# A helical minibinder against hydroxyisourate hydrolase

The starting design was a 70-residue minibinder whose two helices, joined by a loop, lay against the strands of hydroxyisourate hydrolase from *Catenulispora pinistramenti*.

Target sequence: MTGQEYGHNDQESVRPGHRYPYRRQGDAIHKDPDSHGKMAISVHICDGAMCTPAADLGVRLRRRIENCPDESYEGRTDSNGFLRFVVEPASWSRLYQIEADLAAYYVIAGVIPSLTAASVELSVMGSSEPLHLSLLISPSSFIVYTANLVPRPD

Starting binder: MKKSEEKRKLLEELRELKRMKRALKFMYESDKEAFPDNEEAREEMEKAFRKAMKRINKRIKEVEEKLKKL

A model of the two together, with the target as the first chain:
């Protein structure tokens, strides 16, 4: 399974007759329609040594839902360093682990990293959508931050 | 020379931290451009960016202070 573009209908809109007000047609990381009743997790990875996108970098999403088998999704960042996972919503908050394969990325560059992976574990509320995770990597360290992509209704 | 070797390692770390700081700014600007119509996401990203920048600036200061003692 290719996680980011395969298996999601490009013709589905988030709301009938209207695009999401917080997303535009033509946005590079959100070219695909937003999930229709599904959870989206976007990932952006940049190479801290080169100050460039970290392209073609393998990423795994694992999630643990209480009393359910663990789920695993895989994908690779695009030329801008972006990757999007779309998964079924969970009814309760669960642990999500996002793991970036630094070893494979740096081997192609001829660099031996001291960090073979960057792993981030998040507690995500079941209805919290969408989530964005930004990861700045180097062979010896990484920096991470997260953000919600839509306003919460009040 | 132990002191000389420790100084070299700290200087290398400082250079890496400064590159990471520049790259953090690059990543933040790229994130903002990816979500042009989502003001809440941009506000959340700005808060996260400022927190990350504060941490890297703190480490830079710590390394600079260690270098002064050598």
């Amino acid at each position: 399974m290719t996680g980011q573009e395969y298996g999601h209908n490009d013709q589905e809109s988030v709301r009938p007759g209207h695009r999401y007000p917080y997303r535009r047609q033509g946005d590079a990381i959100h070219k695909d329609p937003d999930s229709h009743g599904k959870m989206a997790i976007s990932v952006h990875i940049c190479d801290g040594a080169m100050c460039t996108p970290a392209a073609d970098l393998g990423v795994r999403l694992r999630r643990r839902i209480e009393n359910c088998p663990d789920e695993s999704y895989e994908g690779r960042t695009d030329s801008n360093g972006f990757l999007r996972f779309v998964v079924e919503p969970a009814s309760w908050s669960r642990l999500y682990q996002i793991e970036a394969d630094l070893a494979a990325y740096y081997v192609i560059a001829g660099v031996i990293p001291s960090l073979t992976a960057a792993s981030v574990e998040l507690s995500v509320m079941g209805s919290s959508e969408p989530l964005h995770l930004s990861l700045l990597i180097s062979p010896s360290s990484f920096i991470v931050y997260t953000a919600n992509l839509v306003p919460r209704p009040d | 020379m132990k002191k000389s070797e420790e100084k070299r390692k700290l200087l290398e770390e400082l250079r890496e931290l400064k590159r990471m700081k520049r790259a953090l700014k690059f990543m933040y600007e790229s994130d903002k451009e990816a979500f042009p119509d989502n003001e809440e996401a941009r506000e959340e990203m700005e808060k996260a960016f400022r927190k990350a920048m504060k941490r890297i600036n703190k480490r830079i200061k710590e390394v600079e202070e260690k270098l002064k003692k050598l």

On the binder's first helix, Met20, Ala23, Leu24, Phe26 and Met27 covered a largely hydrophobic surface that included target Cys46, Cys51, Leu136 and Tyr145. Binder Asp31 hydrogen-bonded to target His44, His132, Ser134 and Tyr145, while the loop and second helix met the stretch around target Leu149.

All structures and effects on binding were computed, not measured. Each step altered the current lead, the best design up to that point, and was compared with it.

## The polar site and connecting loop

In the first step, leucine in place of Met27, serine in place of Asp31 and valine in place of Asn38 were expected to lower affinity sharply. No reliable model of the complex emerged, so losing the aspartate's hydrogen bonds was only a possible cause.

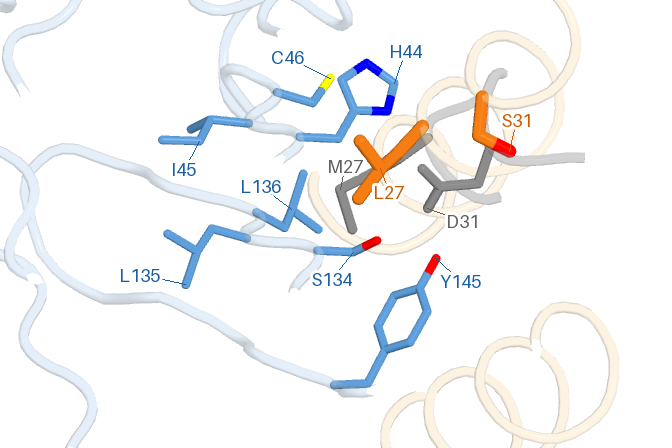
Leucine in place of Met27 and serine in place of Asp31 near target His44, Leu136 and Tyr145, with old side chains gray, new ones orange and target residues blue. These views use one predicted model apiece and draw its polar contacts as dashes; the text follows the consensus of the predictions, so the two can differ.

With phenylalanine in place of Tyr28 and leucine in place of Glu40, the predicted interaction was preserved, and the lead stayed unchanged. Either ring only grazed target Tyr145. Leucine gave up the glutamate's contacts with target Val150 and Pro151, suggesting they had contributed little.

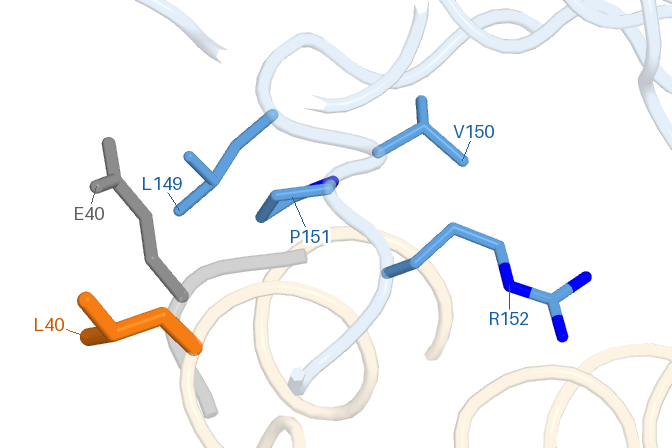
Leucine in place of Glu40, near target Val150 and Pro151.

With valine in place of Asp31, phenylalanine in place of Ala34 and tyrosine in place of Phe35, computed affinity sank far below the current lead's. The binder could not be placed with confidence. Valine's side chain cannot hydrogen-bond, but the added bulk nearby might also have been responsible.

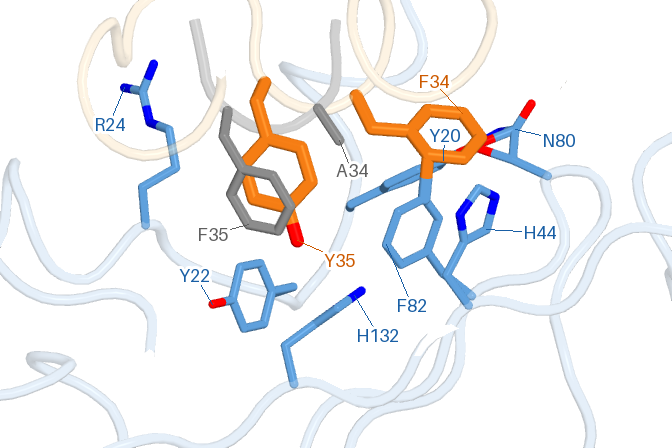
Phenylalanine in place of Ala34 and tyrosine in place of Phe35, near target Phe82 and His132.

The variant with glutamate in place of Asn38 and glycine in place of Ala48 was modelled as a stronger binder and became the current lead. Where asparagine had skimmed target Leu149 and Val150, the longer glutamate hydrogen-bonded to target His30. Glycine lost most of alanine's contact with target Tyr145. The new bond may have outweighed that loss, though neither swap was tested alone.

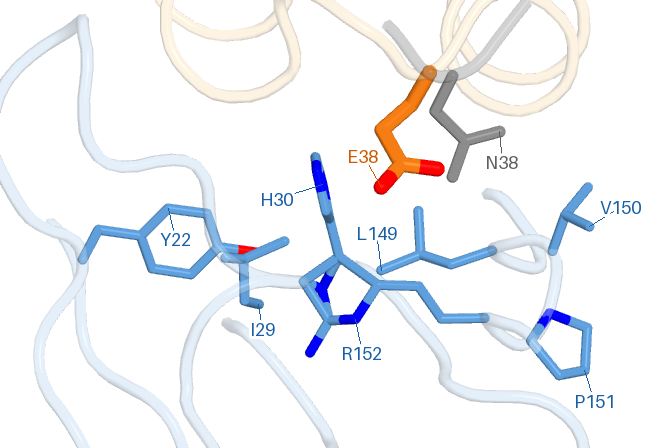
Glutamate in place of Asn38, near target His30, Leu149 and Val150.

## The flanks of the interface

Methionine in place of Ala23 was predicted to impair binding. Alanine had fitted against target Gly48, Cys51 and Leu136, and methionine also reached Cys46 and Thr52. However, binder Leu24 lost target Leu136, and binder Phe26 lost target Cys51 and Thr52. The longer side chain apparently crowded out its neighbours.

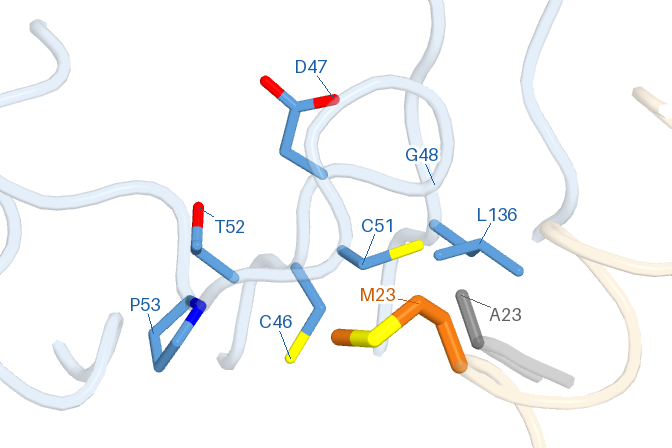
Methionine in place of Ala23, near target Gly48, Cys51 and Leu136.

Tyrosine in place of Glu40 was expected to raise affinity and was carried forward. In the lead, glutamate had rested only on target Val150, whereas tyrosine lay along Asn148, Leu149, Val150 and Pro151. A broad ring probably suited this mostly nonpolar stretch better than a charged carboxylate.

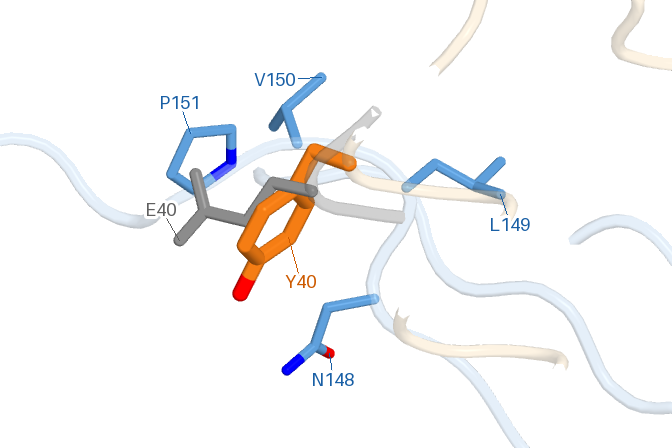
Tyrosine in place of Glu40, beside target Asn148 through Pro151.

## Around target Tyr145

Once tyrosine stood in place of Phe49, the modelled interaction was preserved, and the swap was not kept. Both rings leaned on target Tyr145, so the hydroxyl seemed to add little.

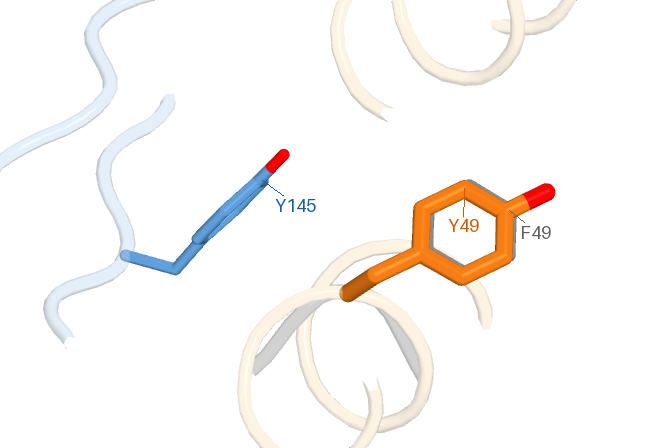
Tyrosine in place of Phe49, beside target Tyr145.

With valine in place of Phe49, predicted affinity fell below the current lead's. Valine still met target Tyr145, now joined by binder Met45, while binder Met20 lost target Ser138. A short, branched side chain probably covered the tyrosine less well than either aromatic ring.

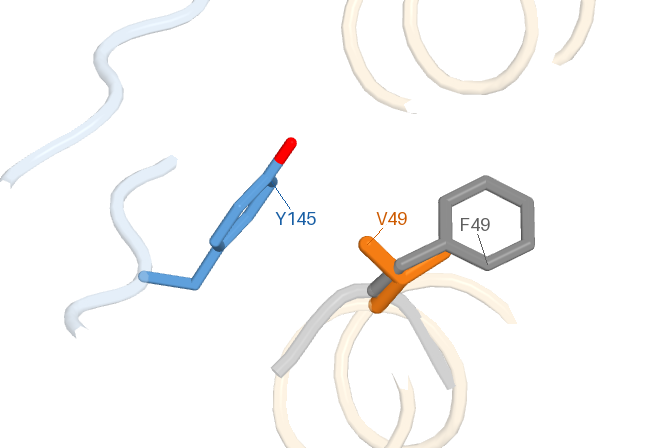
Valine in place of Phe49, beside target Tyr145.

## The loop's surroundings and the cysteine patch

The variant with asparagine in place of Ala34 and glutamine in place of Pro36 seemed, as modelled, no different as a binder and was set aside. Asparagine kept alanine's contact with target Phe82, and glutamine lost proline's contact with target Arg23 at no evident net cost.

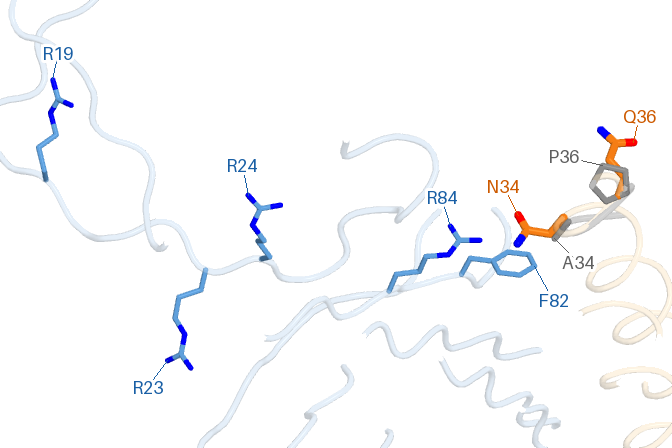
Asparagine in place of Ala34 and glutamine in place of Pro36, near target Arg23 and Phe82.

Leucine in place of Phe26, valine in place of Ala41 and isoleucine in place of Arg42 were predicted to impair binding. The ring had spanned target Cys46, Cys51, Thr52 and Pro53, but leucine only brushed Cys51. Binder position 41 still met target Leu149, and position 42 had no lasting contact before or after. The missing ring was therefore a plausible, though unisolated, cause.

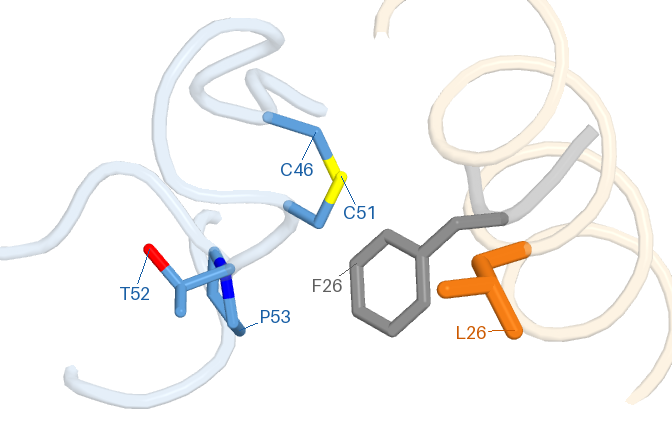
Leucine in place of Phe26, near target Cys46, Cys51, Thr52 and Pro53.

Glycine in place of Ala23 and histidine in place of Ala34 were expected to lower affinity. Histidine kept the contact with target Phe82, but glycine scarcely reached target Cys51 and Leu136, and binder Leu24 lost Leu136. Removing alanine's methyl group may have left a gap or loosened the helix, although histidine could have contributed.

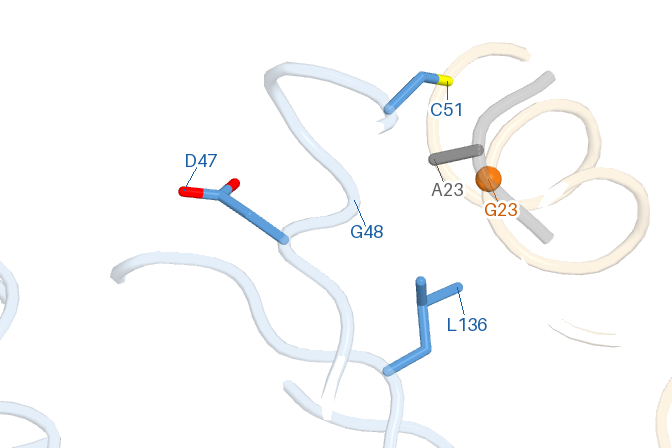
Glycine in place of Ala23, near target Gly48, Cys51 and Leu136.

With glycine in place of Ser30, glutamine in place of Glu44 and leucine in place of Met45, the predicted interaction was strengthened, and all three entered the current lead. Like their predecessors, glycine grazed target His44 and Phe82, glutamine met target Ala147, and leucine lay against target His132 and Ala147. These contacts did not explain the gain.

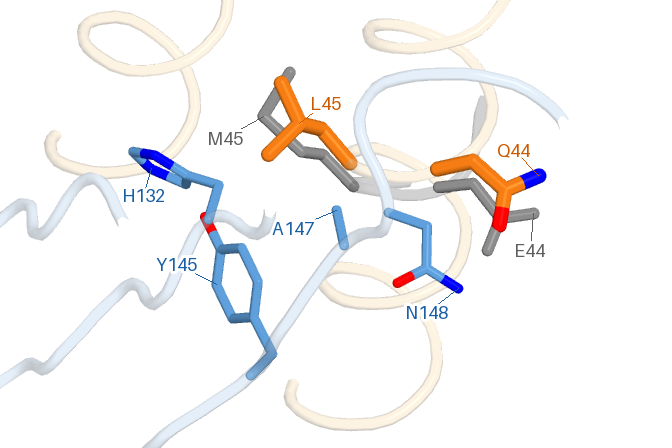
Glutamine in place of Glu44 and leucine in place of Met45, near target His132 and Ala147.

## The central strands and their margins

With methionine in place of Phe35 and asparagine in place of Phe49, computed affinity sank far below the current lead's. Binder Phe35 had bridged target Gly26, His132 and Leu149, of which methionine kept only Leu149. Asparagine hydrogen-bonded to target Tyr145, but that tyrosine lost its bond to binder Asp31 and its contact with binder Leu24. Removing both rings seemingly unsettled the centre of the site.

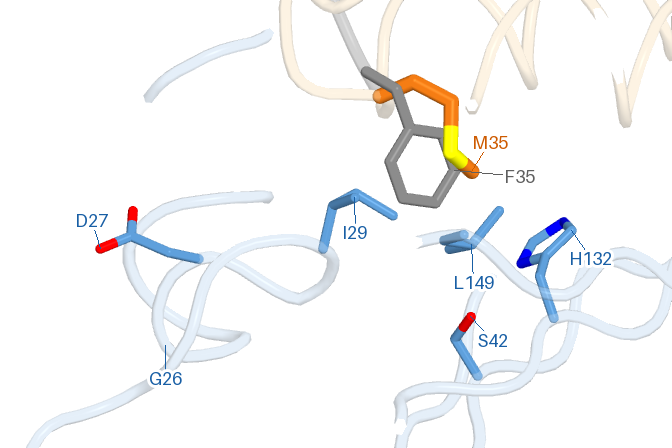
Methionine in place of Phe35, near target Gly26, His132 and Leu149.

The variant with leucine in place of Ala23, phenylalanine in place of Met27 and serine in place of Phe35 was modelled as a much weaker binder. Leucine lost target Leu136, phenylalanine traded target Tyr145 for His44 and Ile45, and serine abandoned target Gly26, His132 and Leu149. Extra bulk on the helix and too little in the loop may have shifted the fit, and new hydrogen bonds to the target's backbone did not compensate.

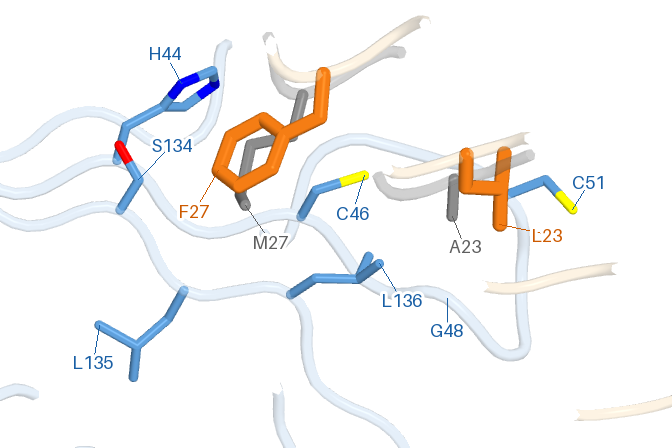
Leucine in place of Ala23 and phenylalanine in place of Met27, near target His44, Cys51 and Leu136.

Lysine in place of Arg22 made no appreciable difference to predicted binding and was not kept. It retained the positive charge and settled against target Cys51, which arginine had only skimmed, so closer contact here apparently offered little.

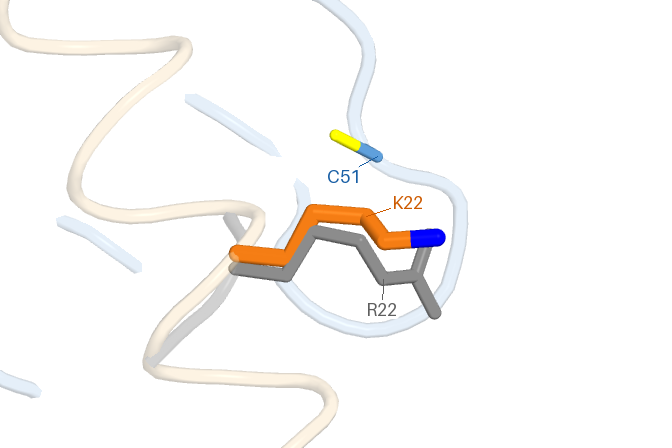
Lysine in place of Arg22, beside target Cys51.

Leucine in place of Tyr40 was expected to lower affinity. Tyrosine had covered target Leu149, Val150 and Pro151, while leucine again found no stable partner. Hydrophobicity alone seemed insufficient without the ring's reach.

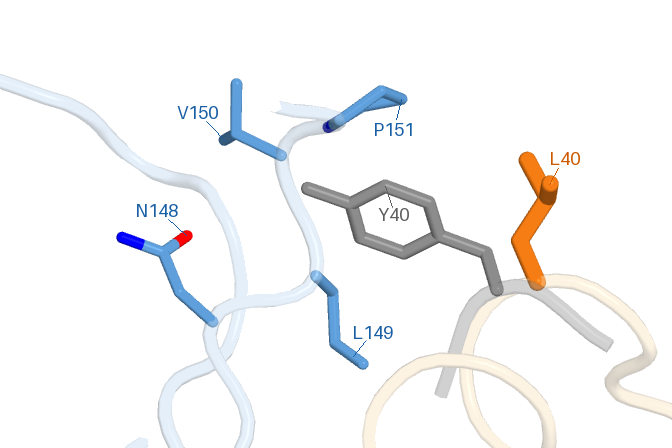
Leucine in place of Tyr40, near target Leu149, Val150 and Pro151.

Once leucine stood in place of Phe26 and glycine in place of Pro36, the modelled interaction was undermined. Leucine held only target Cys51 of the ring's former patch, and glycine lost proline's faint contact with target Asp27. Target Tyr145 also lost its bond to binder Asp31 and its contact with binder Phe49. Reduced coverage and a more flexible loop could both have mattered.

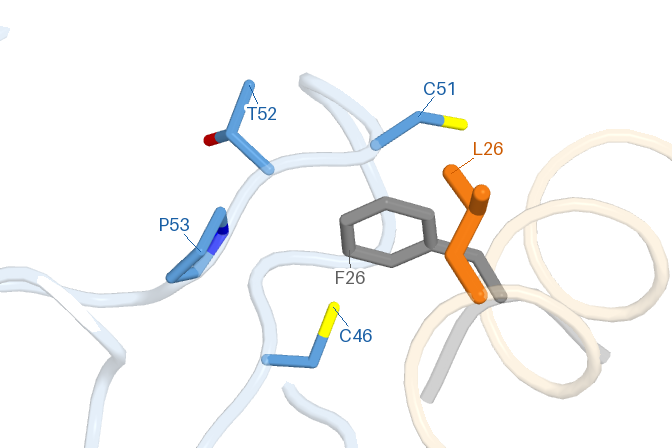
Leucine in place of Phe26, beside target Cys46, Cys51 and Pro53.

With valine in place of Leu24, phenylalanine in place of Leu45 and alanine in place of Ile56, predicted affinity dropped far below the current lead's. The shorter valine hardly reached target Leu136 and Tyr145, alanine lost a light contact with target Ile143, and phenylalanine kept target His132 and Ala147. Binder Met20 also parted from target Gly48, Leu136 and Ser138, suggesting that the swaps together disturbed the first helix's seating.

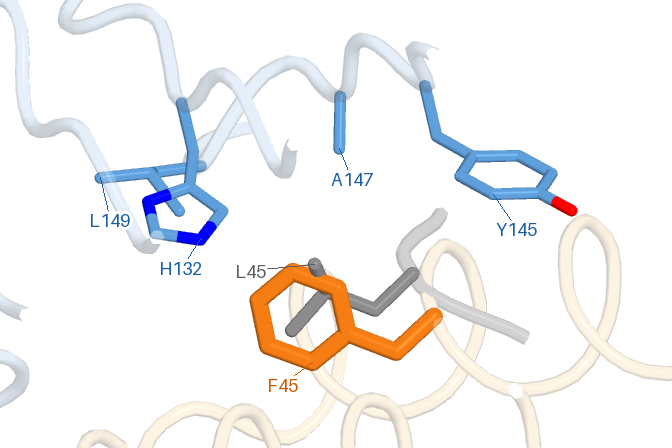
Phenylalanine in place of Leu45, near target His132 and Ala147.

## The whole interface

The best design combined Gly30, Glu38, Tyr40, Gln44, Leu45 and Gly48. It was predicted to bind far better than the start, and its interface was modelled with confidence.

Final binder: MKKSEEKRKLLEELRELKRMKRALKFMYEGDKEAFPDEEYAREQLEKGFRKAMKRINKRIKEVEEKLKKL

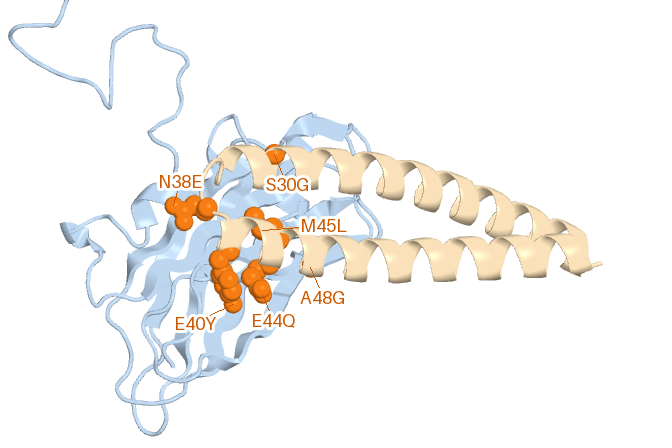
The final complex, with the target pale blue, the binder pale orange and side chains that differ from the start as orange spheres.

The predictions favored a closely fitted hydrophobic first helix: binder Met20, Leu24 and Met27 around target Leu136, a small alanine at binder position 23, and the Phe26 ring over the target's cysteine patch. They also favored keeping binder Asp31 for its hydrogen bonds and binder Phe35 against target His132 and Leu149. Of these, only Ala23 was swapped alone, and Met20 was never varied.

Single swaps supported tyrosine at binder position 40, along target Leu149 to Pro151, and an aromatic ring at position 49, against target Tyr145. Binder Glu38, which formed a salt bridge with target Lys31 in the final model, appeared to suit the polar edge. The changes to avoid, according to the predictions, were adding bulk at position 23, replacing interface rings with nonaromatic side chains, and disrupting Asp31's hydrogen bonds.